# A minibinder on the helical face of a DUF982 protein

Let's begin with the surface our binder covers. It belongs to a DUF982 domain-containing protein from the Rhizobium/Agrobacterium group, and it is mostly helical. One stretch presents arginines and a lysine. Beside it, a loop proline leads into a helix that mixes small nonpolar side chains with charged ones.

Here is the target: MPLNDVPWTLPVRIRLQCGLERTFTGAYDALDFLENEWPLRHGKRHERAVKTCRGVLNGIIPSTVAREAFVAACLEAGMPSVLAPWKGKPKTHPARPARLVAH

And here is the starting binder, 86 residues long: SSSSSSEVEELLRRAKELLERLKRIIEEKRKKRDADNAVLIRILEEVIEVIEDYFDLAEQNPEHQEEYLRAIIHFLTKVFDEFLNN

The binder meets this surface with its second and third helices. Every structure I describe is computed, and every effect rests on a prediction of the interface, with nothing measured. We compare each mutant with the baseline, meaning the best design so far.

## The nonpolar patch and the arginines beside it

We start on the binder's third helix. With glutamate in place of Phe75, the mutant is predicted to bind the target far worse. The phenylalanine lies against target Thr64, Val65 and Glu68, whereas the mutant has no reliable placement on the target. Presumably we have removed a broad nonpolar surface and also brought a negative charge up to Glu68.

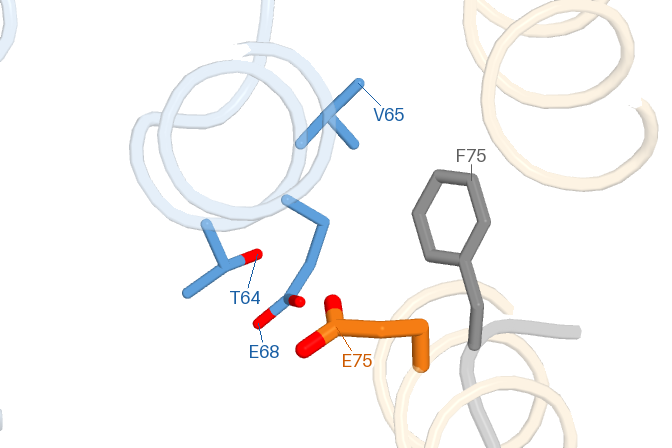
Glutamate in place of binder Phe75 near target Thr64, Val65 and Glu68, with the old side chain gray, the new one orange and target residues blue. Dashes in these pictures mark polar contacts in a single prediction; the text goes by what most predictions agree on, which may be fewer bonds.

On the second helix, asparagine in place of Asp53 sharply decreases predicted affinity relative to the baseline. The aspartate rests on target Arg45 and forms salt bridges with both Arg45 and Arg48. With asparagine, the complex becomes uncertain. The two side chains are nearly the same shape, so the charge is probably what matters.

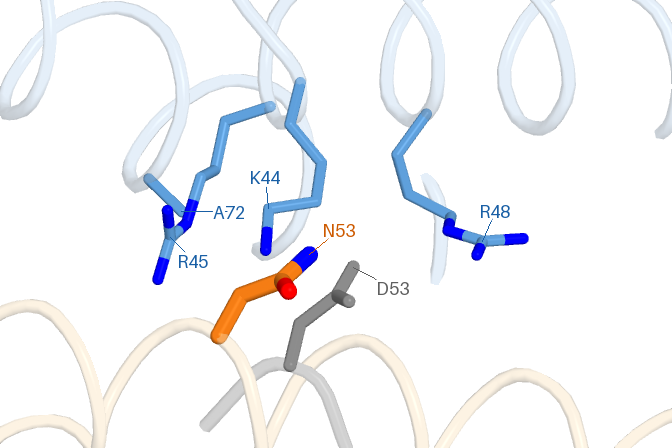
Asparagine in place of binder Asp53, with target Lys44, Arg45, Arg48 and Ala72.

Asparagine in place of the binder's Phe75 is a large predicted loss for binding. No dependable arrangement emerges to replace the ring's contacts with target Thr64, Val65 and Glu68. Asparagine is neutral, so charge repulsion is unlikely to be the whole story here, and the missing ring looks like the common cause.

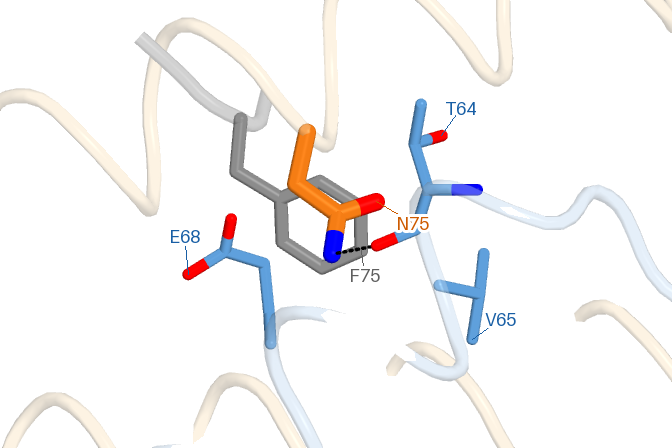
Asparagine in place of binder Phe75, with target Thr64, Val65 and Glu68.

## Around the target's Glu68 and Val71

Swapped into the baseline, arginine in place of Tyr54 severely impairs modelled binding. This second-helix tyrosine touches target Glu68 and Val71, and hydrogen bonds to both the side chain and backbone of Glu68. You might expect arginine to pair with that glutamate, yet the mutant finds no convincing position. A flexible, charged chain may be a poor stand-in for a flat ring.

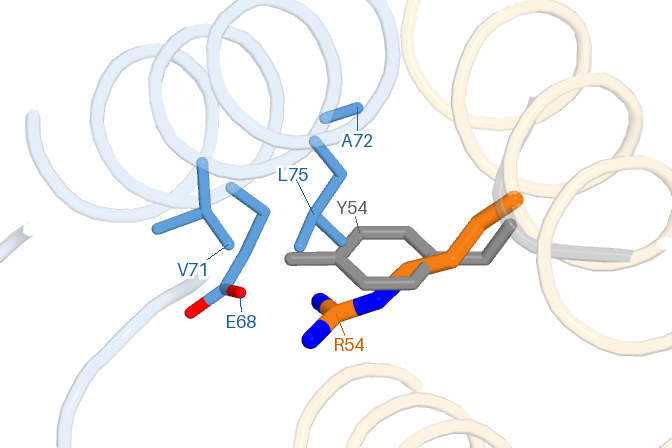
Arginine in place of binder Tyr54, laid onto the earlier design's pose, with target Glu68, Val71, Ala72 and Leu75.

The mutant with aspartate in place of the binder's Glu67 is expected to bind worse. Neither side chain at this third-helix position keeps up a contact with the target, although elsewhere binder Tyr54 loses touch with target Val71. The effect seems indirect. Aspartate is less favorable in helices than glutamate, but the contacts alone don't settle the cause.

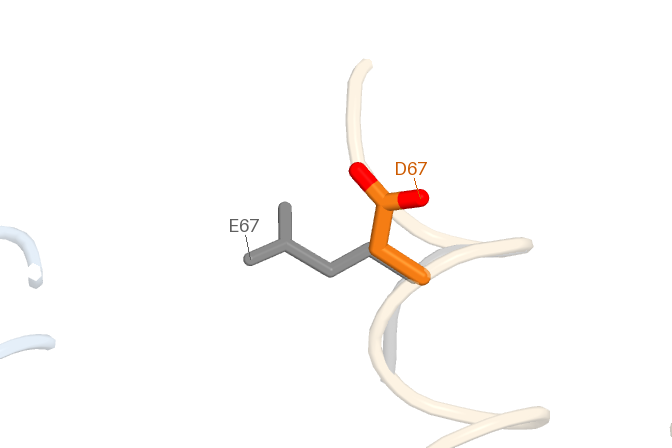
Aspartate in place of binder Glu67, with the old binder laid onto the new pose and no target residue close enough to draw.

With phenylalanine in place of Tyr54, predicted affinity increases. Removing the hydroxyl gives up the hydrogen bonding to target Glu68, but the ring still lies on Glu68 and Val71 and now reaches Ala72. Elsewhere, binder Glu46 stops leaning on target Lys51. My reading is that a snug nonpolar fit is worth more here than those hydrogen bonds. We carry Phe54 forward in our new baseline.

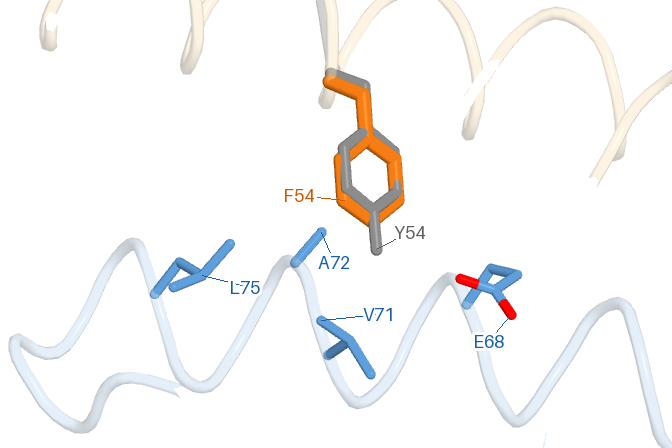
Phenylalanine in place of binder Tyr54, with the old binder laid onto the new pose, beside target Glu68, Val71, Ala72 and Leu75.

## Along the binder's second helix

Glutamine in place of Glu49 is roughly binding-neutral in the prediction. The glutamate forms a salt bridge with target Arg48, while glutamine makes a hydrogen bond and stays in contact with the same arginine. Charge apparently matters less here than at binder Asp53, one turn away. The baseline keeps its glutamate.

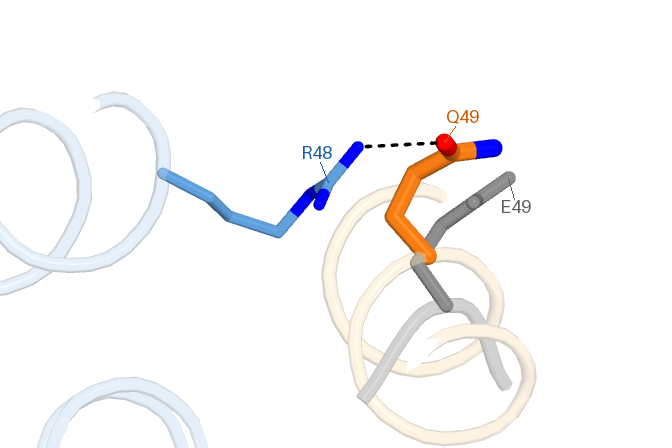
Glutamine in place of binder Glu49, with target Arg48.

Putting isoleucine in place of Val50 impairs predicted binding. Valine sits on target Glu68 and Ala69. Isoleucine keeps both, adds Arg48 and Val65, and the binder shifts on the target. So more contacts need not mean a better fit: the extra carbon may push the helix out of its preferred seat.

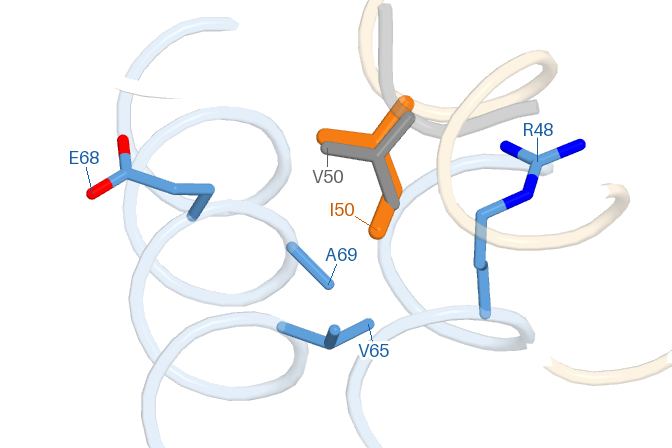
Isoleucine in place of binder Val50, with target Arg48, Val65, Glu68 and Ala69.

With glutamate in place of Phe54, the mutant is computed to bind far worse. The ring covers target Glu68, Val71 and Ala72, and without it the binder's position is in doubt. A carboxylate is likely unwelcome beside another glutamate and two nonpolar residues.

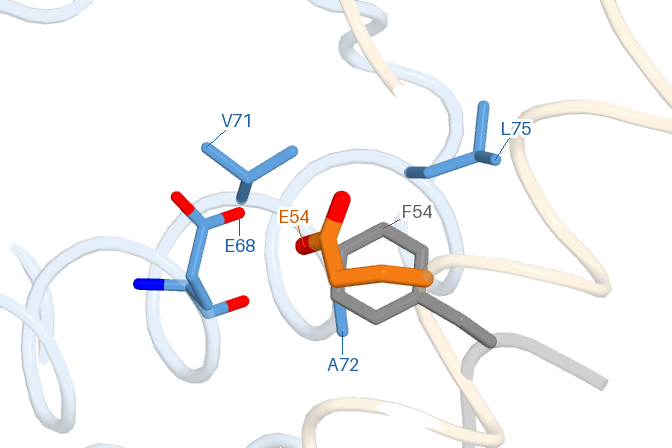
Glutamate in place of binder Phe54, with target Glu68, Val71, Ala72 and Leu75.

With isoleucine in place of Phe54, expected affinity falls steeply from the baseline. Again we get no trustworthy complex, although this side chain is nonpolar. Taken together, the substitutions here suggest that covering target Glu68, Val71 and Ala72 takes the reach and flat face of an aromatic ring.

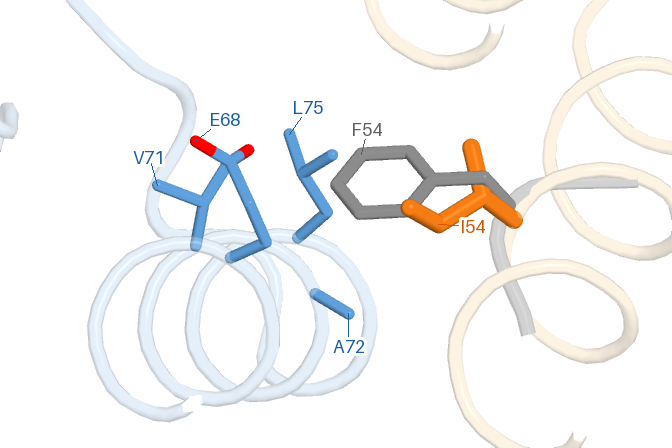
Isoleucine in place of binder Phe54, laid onto the earlier design's pose, with target Glu68, Val71, Ala72 and Leu75.

## The target helix from Thr64 to Leu75

Aspartate in place of the binder's Tyr68 is a heavy loss for modelled binding. The tyrosine extends from the third helix onto target Leu75, and the mutant cannot be placed with confidence. A short, charged group may be costly next to that leucine, or it may unsettle the binder's own helix.

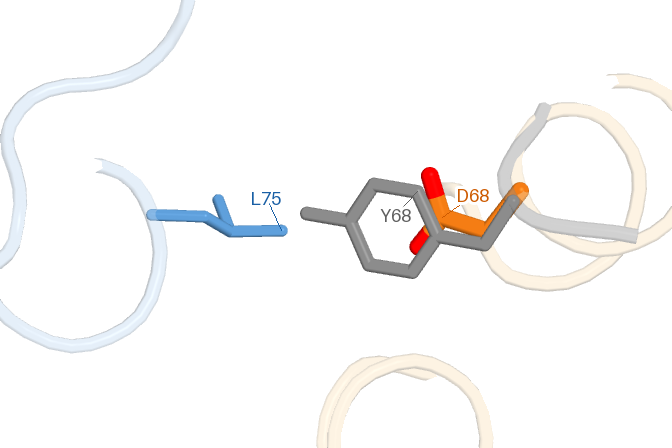
Aspartate in place of binder Tyr68, with target Leu75.

Introduced into the baseline, leucine in place of the binder's Phe75 greatly weakens predicted binding. Leucine preserves nonpolar character, yet yields no credible fit over target Thr64, Val65 and Glu68. As at binder position 54, the size and shape of the ring appear to count.

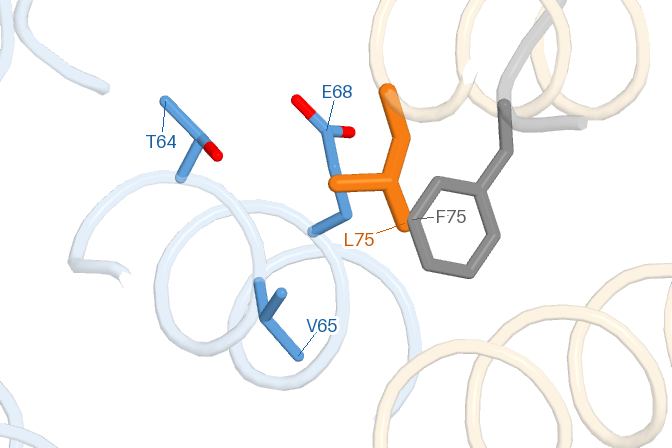
Leucine in place of binder Phe75, with target Thr64, Val65 and Glu68.

The mutant carrying asparagine in place of Leu57 is expected to bind much worse. This second-helix leucine nestles against target Ala72 and Leu75, and with asparagine the docking becomes unreliable. Those neighbors offer an amide no side-chain hydrogen bonds, which probably explains the cost.

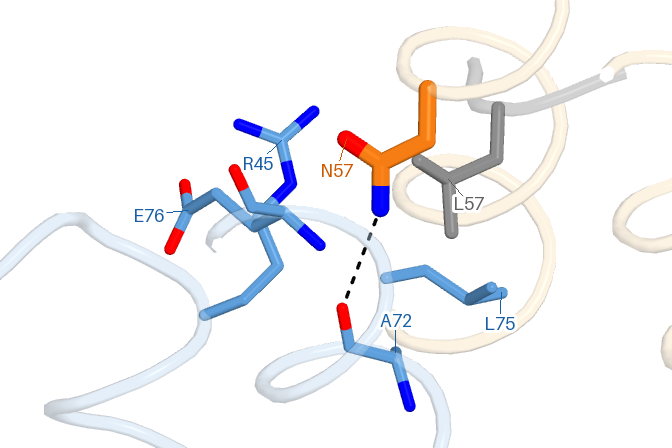
Asparagine in place of binder Leu57, with target Arg45, Ala72, Leu75 and Glu76.

With alanine in place of the binder's Tyr68, predicted affinity is more or less maintained. Alanine only grazes target Leu75, so the tyrosine's fuller contact seems dispensable. That suggests the trouble with aspartate comes from what it introduces. Tyrosine stays in the baseline.

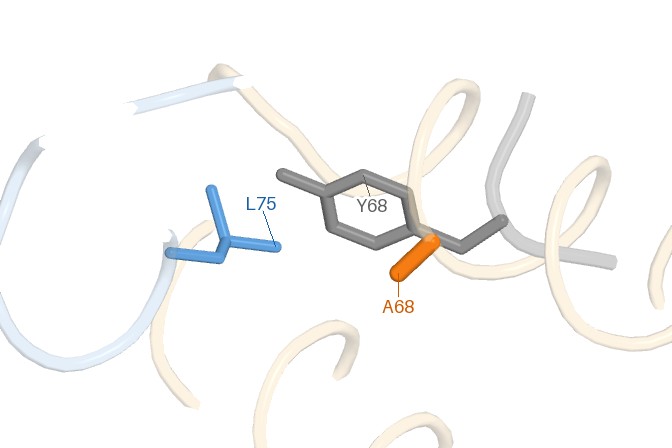
Alanine in place of binder Tyr68, with target Leu75.

Tryptophan in place of the binder's Tyr68 is a large computed loss for binding. It lies on target Leu75 just as tyrosine does, so the contacts don't explain the drop. Perhaps the bulkier ring is hard to accommodate.

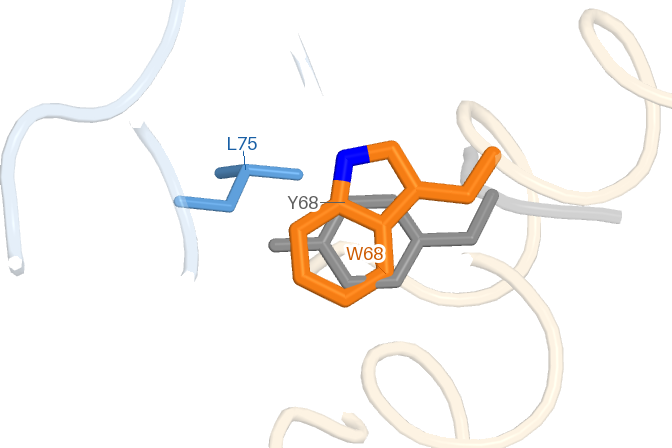
Tryptophan in place of binder Tyr68, with target Leu75.

## Charged residues on the target

Swapping in phenylalanine in place of Asp53 strongly impairs predicted binding. A ring can stack on arginine, but it cannot reproduce the salt bridges to target Arg45 and Arg48, and the mutant has no well-defined placement. Like asparagine, it points to a need for negative charge here.

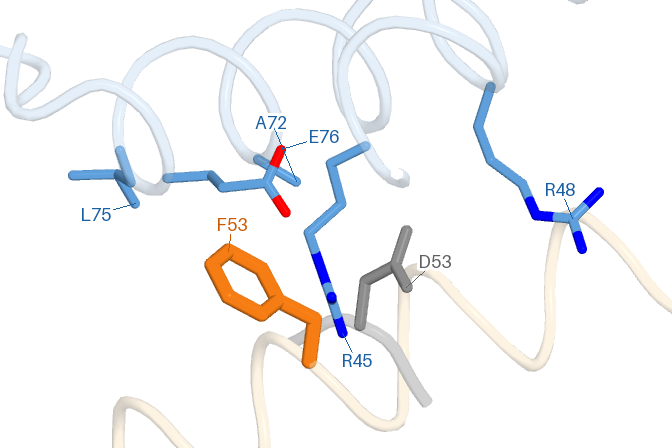
Phenylalanine in place of binder Asp53, with target Arg45, Arg48, Ala72, Leu75 and Glu76.

With arginine in place of the binder's Ala71, the mutant is predicted to bind better. The alanine, on the third helix, makes no lasting contact with the target. Arginine reaches across to form a salt bridge with target Glu68 and lie against target Val71, and the binder shifts. It also comes near the like charge of target Arg67, but the new interactions seem to outweigh that repulsion. We keep this substitution.

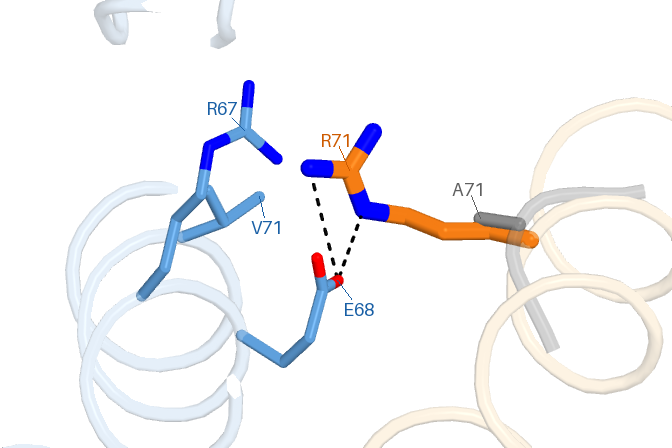
Arginine in place of binder Ala71, with target Arg67, Glu68 and Val71.

## What this target wants

The best design overall has phenylalanine in place of Tyr54 and arginine in place of Ala71. Its interface is modelled with confidence, and it is predicted to bind far better than the start.

Here is its sequence: SSSSSSEVEELLRRAKELLERLKRIIEEKRKKRDADNAVLIRILEEVIEVIEDFFDLAEQNPEHQEEYLRRIIHFLTKVFDEFLNN

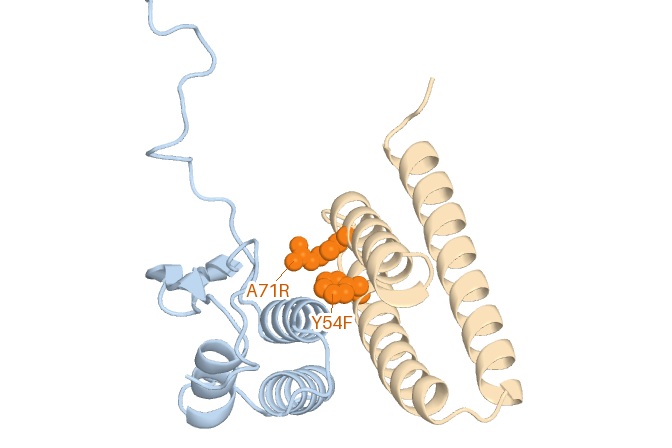
The final complex, with the target pale blue, the binder pale orange and the side chains that differ from the start as orange spheres.

The predictions favor a nonpolar center with well-placed charges around it. They want phenylalanine at binder position 54, over target Glu68, Val71 and Ala72, and at binder position 75, over target Thr64, Val65 and Glu68. Binder Leu57 covers target Ala72 and Leu75, while binder position 50 prefers the compact valine to isoleucine.

For charge, they favor aspartate at binder position 53, facing target Arg45 and Arg48, and arginine at binder position 71, reaching target Glu68. Binder position 49 accepts glutamate or glutamine, and binder position 68 tyrosine or alanine. The binder's Ile43 and Phe83 touch target Pro62, and its Glu46 and Asp56 pair with target Arg48 and Arg45, respectively, but their importance is untested.

On the binder, the predictions argue against trading either central ring for an aliphatic or polar side chain, making position 57 polar, or neutralizing position 53. They also disfavor aspartate or tryptophan at position 68, and shortening Glu67 to aspartate, even though that residue has no steady contact with the target.